# Side-chain swaps in a minibinder against an AbiEi antitoxin domain protein

The target was an AbiEi antitoxin C-terminal domain-containing protein from ecological metagenomes, and the sequence used may be a single domain of it.

Target sequence: MFGIRKEWIEEAQINITDKEKTIIDCLDIPQYCGGIIEVAKALKNNKFDRKKLENYAQRIGNSGVLRRLGYLYELLNIKIKLPKLNIRNYLLLDPTMPKKGPESAKWRLIINLDEKVLGEFE

Starting minibinder, 81 residues: SRERRYRRFLRRIVRAARAELRRQGLDPDEYPIDHIRLQLHPDPDAPVGAVVADVDVTKDGRTIRLLLSKADVLAVDDDDD

In silico complex, binder last:
């Protein structure tokens, strides 16, 4: 199990999902977080442990997570180490939005969000 | 202290969850906290709407999910520091 640990806080044992795992879960199923724009806002406005993000993204076993994380970090000009992707198919950047937009050959994504909207969170 | 600040943040979340239960007319001692999920800030410019933690409390197998804002967490007393 990764990204979740038990902690004793105020006399109770509580399960804690860390914020890096929350990001990864949202990249896995963007519907849970209101879509990719919300993830982009979070990545821009908060500090995340990049080593954790890299580790969790590889361990969750969904290439869509790796593609979305890599694309978003590149857009935000943040360096991150991700494994080389050997994938031919294209996925939607945001599965909650219509299939319309330019392609990113590097990330094998259909960029179906207005890049102007994503840039406004710079 | 980065670990001390992190644990203080978790304590504030626990206390905010208990305060929210009291606001709803519930006894926090009957609703133990099971899980805290640290959350995204969907709008960094909207502090009232910025959910920082999602807290599950459970009684008799029924789970209530509390959404706690940054304001909720900052409003509780911090006895350490």
């Amino acid at each position: 199990m990764f990204g979740i640990r038990k902690e004793w806080i105020e006399e109770a044992q509580i399960n804690i999902t860390d914020k890096e795992k929350t990001i990864i879960d949202c990249l896995d199923i963007p519907q849970y977080c209101g879509g990719i724009i919300e993830v982009a806002k979070a990545l821009k406005n908060n500090k995340f442990d990049r080593k954790k993000l890299e580790n969790y993204a590889q361990r969750i076993g969904n290439s869509g997570v790796l593609r979305r994380l890599g694309y978003l970090y590149e857009l935000l000009n943040i360096k991150i180490k991700l494994p080389k992707l050997n994938i031919r198919n294209y996925l939607l950047l945001d599965p909650t939005m219509p299939k319309k937009g330019p392609e990113s050959a590097k990330w094998r994504l259909i960029i179906n969000l207005d890049e102007k909207v994503l840039g406004e969170f710079e | 202290s980065r670990e001390r600040r992190y644990r203080r943040f978790l304590r504030r979340i626990v206390r905010a969850a208990r305060a929210e239960l009291r606001r709803q007319g519930l006894d926090p001692d009957e609703y133990p906290i099971d899980h805290i999920r640290l959350q995204l800030h969907p709008d960094p410019d909207a502090p009232v709407g910025a959910v920082v933690a999602d807290v599950d409390v459970t009684k008799d197998g029924r789970t209530i999910r509390l959404l706690l804002s940054k304001a909720d967490v900052l409003a509780v007393d911090d006895d350490d520091d």

The site spanned target strands, including I9 and I14 through T17, and neighbouring helices bearing K19, T22, Y32 and C33. The binder began with its first helix against the strand region, its first strand paired with target N15 and T17, and the following loop against the helices.

All structures and outcomes here were computed, and none was measured in an experiment. Each variant was compared with the baseline, the best design up to that point.

## 1. V14P

Consider V14P, which was predicted to hurt binding. Binder V14, in the first helix, rested against target I9, and proline kept that contact. However, backbone pairing from binder D34 to target N15 and from binder L38 to target T17 was lost, despite some new contacts elsewhere. Proline probably distorted the helix and shifted the adjacent strand.

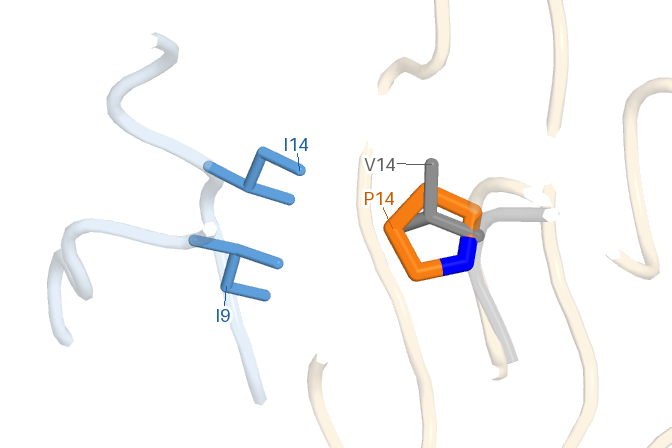
V14P near target I9 and I14, with the old binder laid onto the new pose, the old side chain gray, the new one orange and target residues blue. Dashes in these pictures mark polar contacts in a single prediction; the text goes by what most predictions agree on, which may be fewer bonds.

## 2. I36L

Put simply, I36L left the binder's predicted grip about as it was, and the baseline stayed. This first-strand position kept its backbone hydrogen bonds to target N15 and T17, but no longer leaned on target I14 and I16. Binder R37 and L38 also lost contacts. The contacts did not explain why this cost so little.

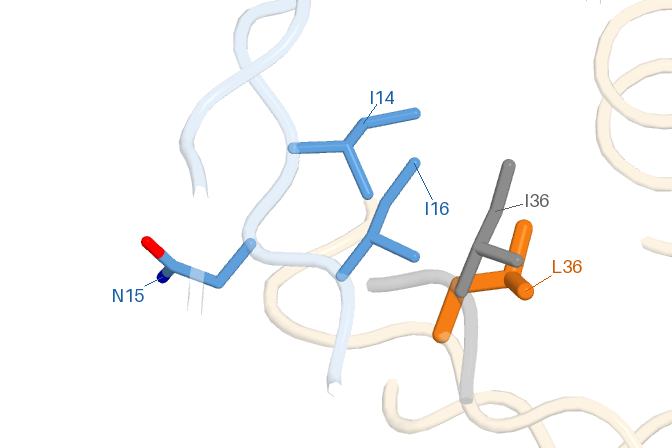
I36L beside target I14, N15 and I16.

## 3. D34K/H35N/L38F/P44D

If tested, D34K/H35N/L38F/P44D was expected to come out behind the baseline. Binder D34, H35 and L38 had hydrogen-bonded the first strand to target N15, T17 and T22, while loop residue P44 had no lasting contact. The variant could not be placed reliably on the target, and no single swap could be blamed.

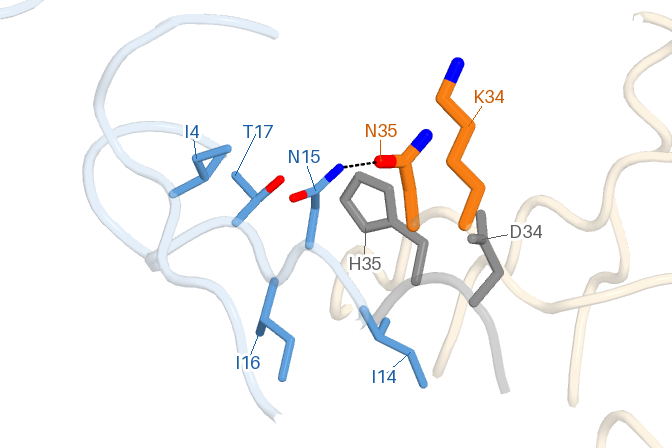
H35N and D34K with target I4, N15 and T17.

## 4. H35R/L38F

What H35R/L38F did to predicted binding was reduce it sharply. Binder H35 had touched target I4 and N15 and hydrogen-bonded to T17, and the backbone of binder L38 had bonded to target T17 and T22. No dependable arrangement emerged afterwards. The larger side chains may have crowded the strand pairing, though their effects were not separated.

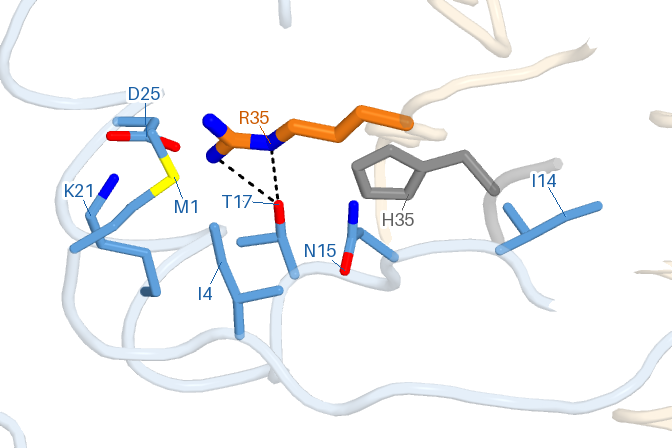
H35R among target residues including I4, N15 and T17.

## 5. R11P

Next came R11P, which badly hurt modelled binding. Binder R11 had lain against target E10, and after the swap the binder's position was uncertain. Proline lacks the backbone NH that a helix relies on, so damage to the first helix was a likely cause, as with V14P.

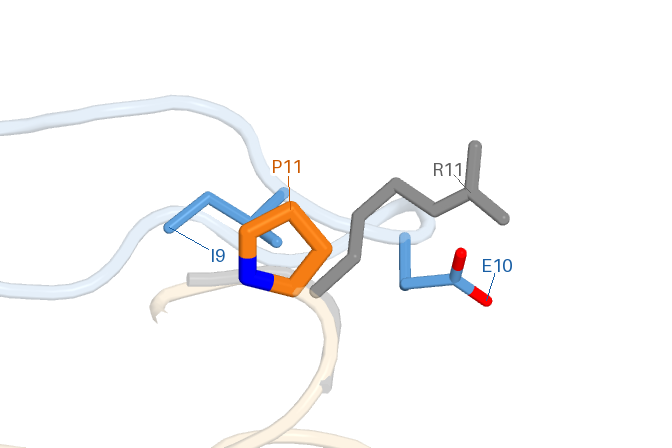
R11P near target I9 and E10, with the variant laid onto the earlier design's pose.

## 6. L40K

In short, L40K was predicted to make the binder stick far less tightly. Binder loop residue L40 had nestled among target T22, I23, C26, C33 and A42, and the lysine variant had no convincing docked position. A positive charge plausibly suited neither this largely nonpolar patch nor nearby target K19.

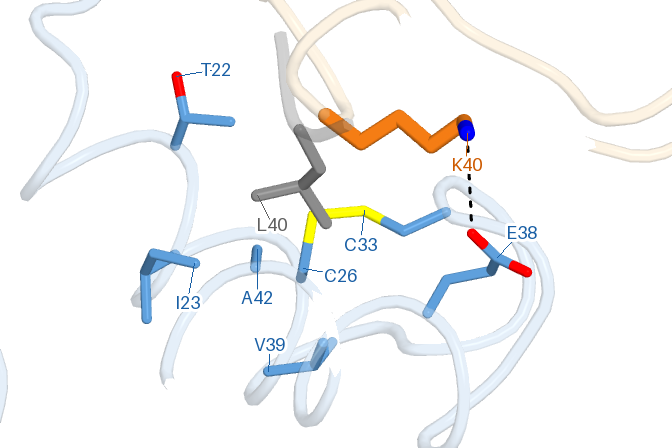
L40K with target T22, I23, C26, C33 and A42.

## 7. Y6E/I36S/Q39Y/L40W

In a test, Y6E/I36S/Q39Y/L40W would be expected to fall far behind the baseline. Binder Y6 and Q39 had only grazed the target, whereas I36 and L40 had made nonpolar contacts with its strand and helix regions respectively. The new complex was too uncertain to interpret, and the loss could not be assigned to one swap.

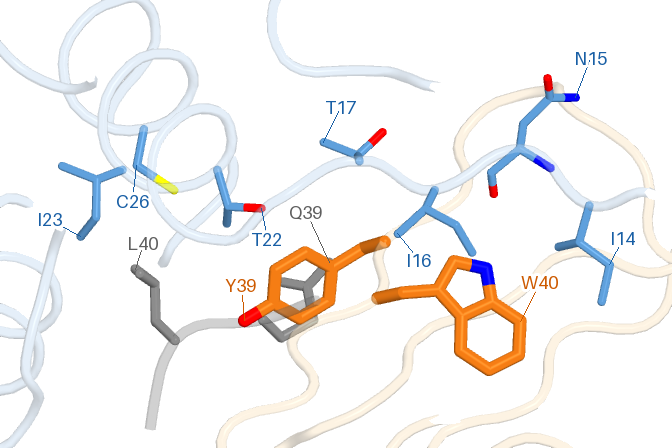
L40W and Q39Y with target T22, I23 and C26, the variant laid onto the earlier design's pose.

## 8. L40D

The effect of L40D on computed binding was to improve it, and this variant became the baseline. Aspartate gave up leucine's nonpolar patch and only brushed target K19 and N46, while binder R65 gained a hydrogen bond to the backbone of target Y32. A negative charge near K19 might account for the contrast with L40K, but such light contacts did not fully explain the gain.

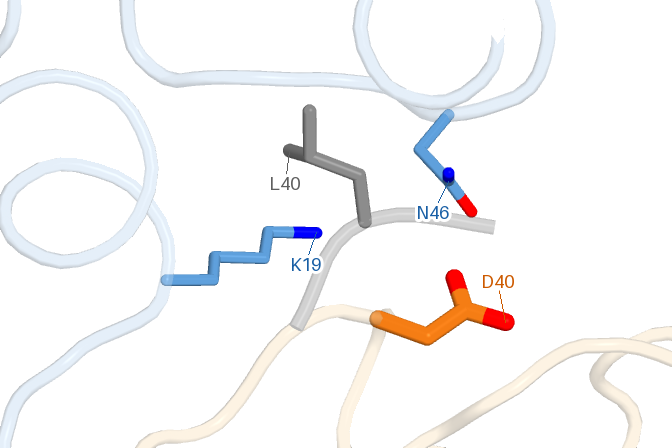
L40D near target K19 and N46, with the old binder laid onto the new pose.

## 9. Q39L/H41D/A50F/L67H

Consider Q39L/H41D/A50F/L67H, which was predicted to help binding and was carried forward whole. Binder Q39 had made only glancing contacts, but L39 settled against target T22 and its backbone bonded to target N46. Binder H41 and A50, also in loops, had no steady partners in the baseline. D41 now formed a salt bridge with target K19, and F50 skimmed target N45 and N46. Position 67, in the binder's third strand, had no lasting contact before or after. The charge pair and added packing were plausible contributors, though neither was isolated.

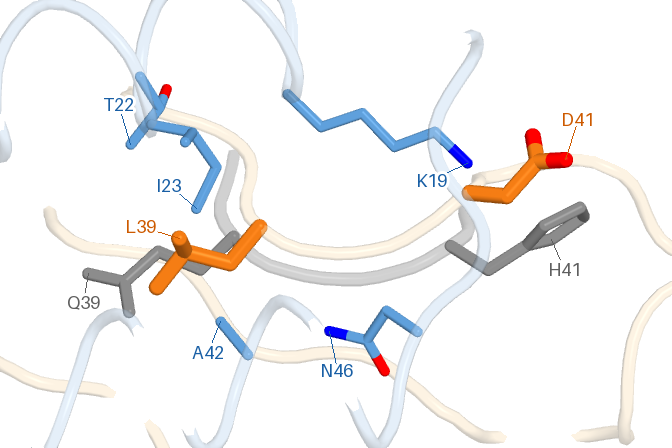
Q39L and H41D with target K19, T22 and N46.

## 10. L38Y

Put simply, L38Y loosened the predicted grip. Binder L38 had fitted against target I16 and K19 while pairing its backbone with T17. Tyrosine lay along target I16, T17 and D18 without that pairing, and binder L39 lost its bond to target N46. The bulky ring seemed to displace the strand, outweighing a new salt bridge from binder D40 to target K19.

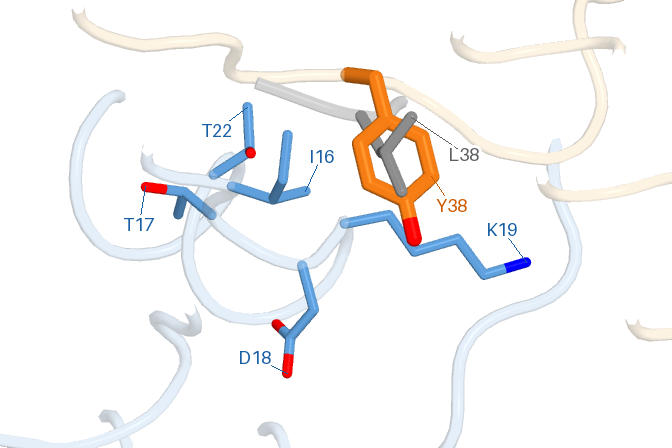
L38Y beside target I16, T17, D18 and K19.

## 11. L38H/D41S

If tested, L38H/D41S was expected to trail the baseline by a wide margin. Histidine kept the backbone bond to target T22 but lost leucine's packing and its pairing with target T17. Serine gave up the salt bridge to target K19 and scarcely reached N46. Binder L39 and R65 lost hydrogen bonds too. Either swap, or both, could have been responsible.

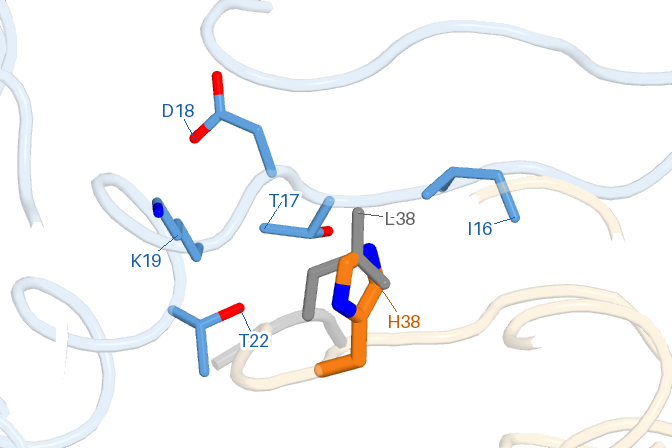
L38H with target I16, T17, K19 and T22.

## 12. Y6H/D54I

What Y6H/D54I did to modelled binding was strengthen it, and both swaps joined the baseline. In the binder's first helix, Y6 had hydrogen-bonded to target R5, and H6 bonded to both R5 and E7. In its second strand, D54 had lacked a steady partner, and I54 met target C33. Binder R65 lost its bond to target Y32. Histidine can both donate and accept hydrogen bonds, and isoleucine suits a nonpolar cysteine, so either might have helped.

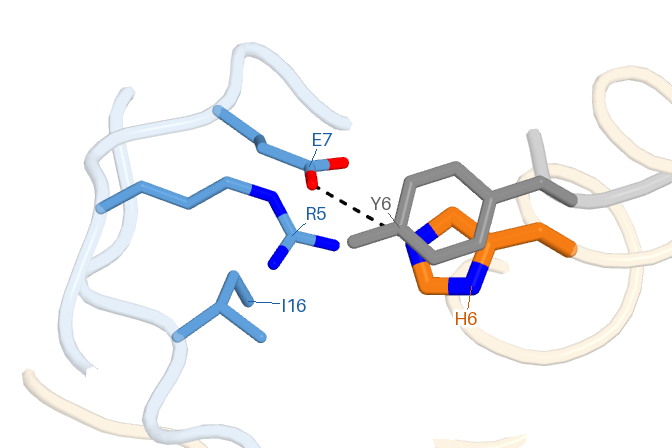
Y6H near target R5, E7 and I16.

## 13. H35N

Next came H35N, which helped predicted binding and was kept. Asparagine retained this strand position's contact with target N15 and hydrogen bond to T17, but no longer reached I4. Binder R7 also lost its bond to the backbone of target W8. A smaller polar side chain may have fitted better, although the contacts showed no evident gain. The same swap had appeared in variant 3, where other swaps and a different baseline may have hidden its value.

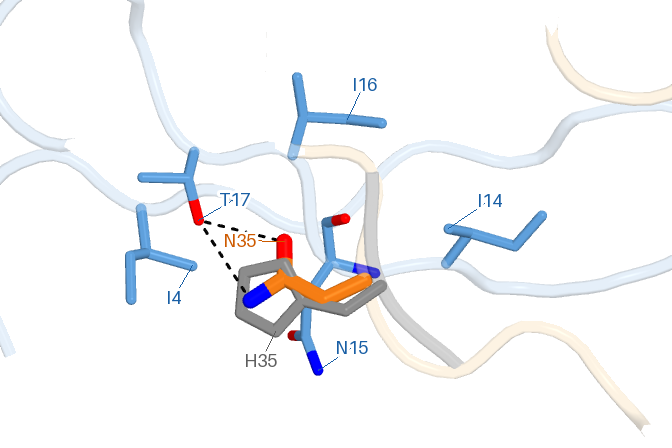
H35N beside target I4, N15 and T17.

## 14. D34E/L39Q

In short, D34E/L39Q was computed to make the binder stick much less tightly. Binder E34 kept the backbone bonds that D34 had made with target N15. Binder Q39 still bonded to target N46 but lost leucine's contact with T22, and binder D41 no longer pressed against target K19. The visible losses were in the loop, but D34E could not be ruled out.

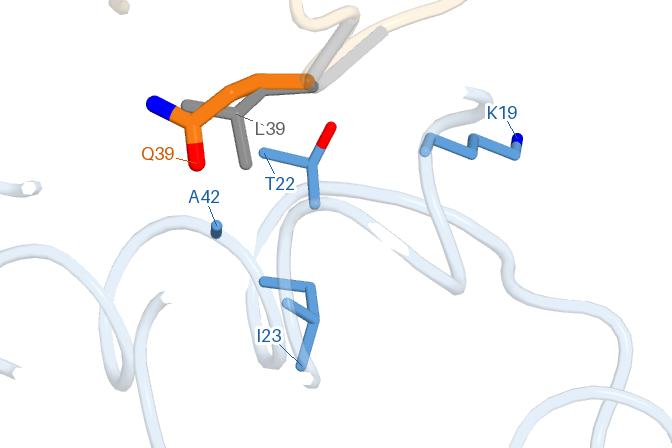
L39Q with target K19, T22, I23 and A42.

## 15. I36V/F50Y

In a test, I36V/F50Y would be expected to finish behind the baseline. The shorter valine preserved the strand pairing and contact with target I16 but lost I14. Binder F50 had by now rested on target K41 and N45, and tyrosine traded the K41 contact for a hydrogen bond to N46. Reduced packing might have mattered, although I36L had earlier lost I14 without a clear penalty.

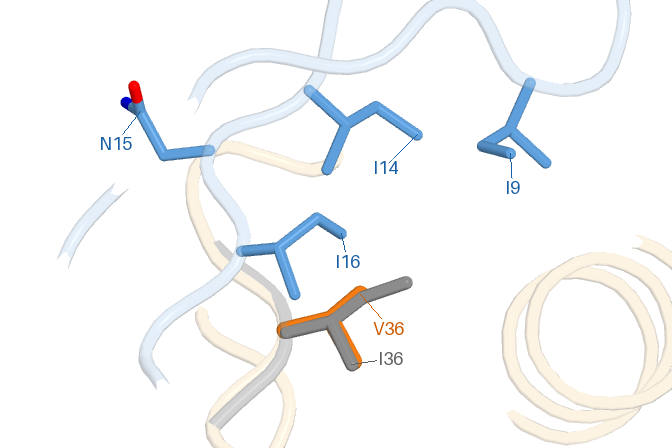
I36V near target I9, I14, N15 and I16.

## 16. R37N

The effect of R37N on predicted binding was to reduce it. Binder R37, in the first strand, had lain against target T17 and T22 and formed a salt bridge with D25. Asparagine kept the packing and added hydrogen bonds to target T17 and Y32. These apparently did not make up for the lost charge pair.

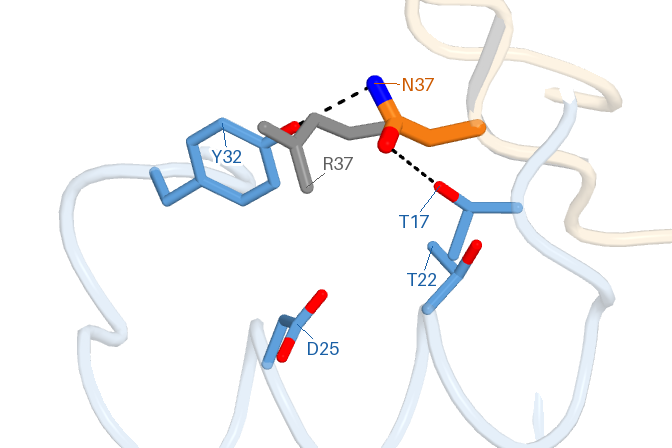
R37N with target T17, T22, D25 and Y32.

## The best design and what the target favored

The best design was variant 13, carrying Y6H/H35N/Q39L/L40D/H41D/A50F/D54I/L67H. It was predicted to bind far better than the start, with a confidently modelled interface.

Final sequence: SRERRHRRFLRRIVRAARAELRRQGLDPDEYPIDNIRLLDDPDPDAPVGFVVAIVDVTKDGRTIRLHLSKADVLAVDDDDD

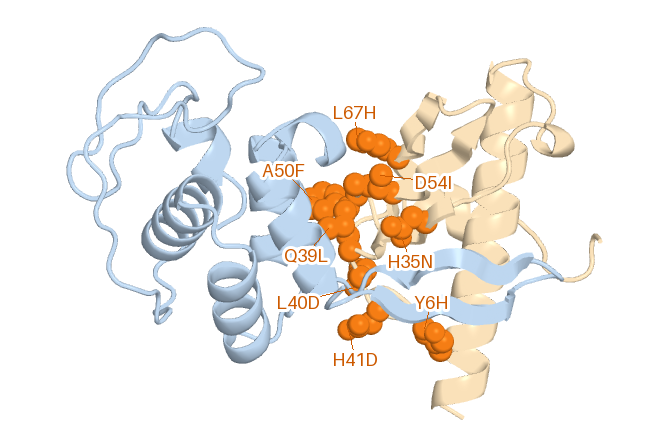
The whole final complex, with the target pale blue, the binder pale orange and side chains that differ from the start as orange spheres.

The predictions favored a binder strand, positions 34 to 38, paired with the backbone of target N15 and T17. Along it, they preferred a small polar asparagine at 35, isoleucine or leucine at 36, arginine at 37 facing target D25, and leucine at 38. In the following binder loop, they favored nonpolar L39 against target T22, then acidic D40 and D41, the latter pairing with target K19.

Around this core, binder H6 hydrogen-bonded to target R5 and E7, binder L10 and V14 covered target I9, and binder R15 paired with target E10. Binder F50 lay on target K41 and N45, while binder I54, R65 and H67 met target Y32 and C33, though their separate contributions were not established.

The predictions disfavored proline at binder positions 11 and 14, lysine at 40 and asparagine in place of R37. Every variant with a ring at 38 also had weaker predicted binding, as did the combinations that removed L39 or D41.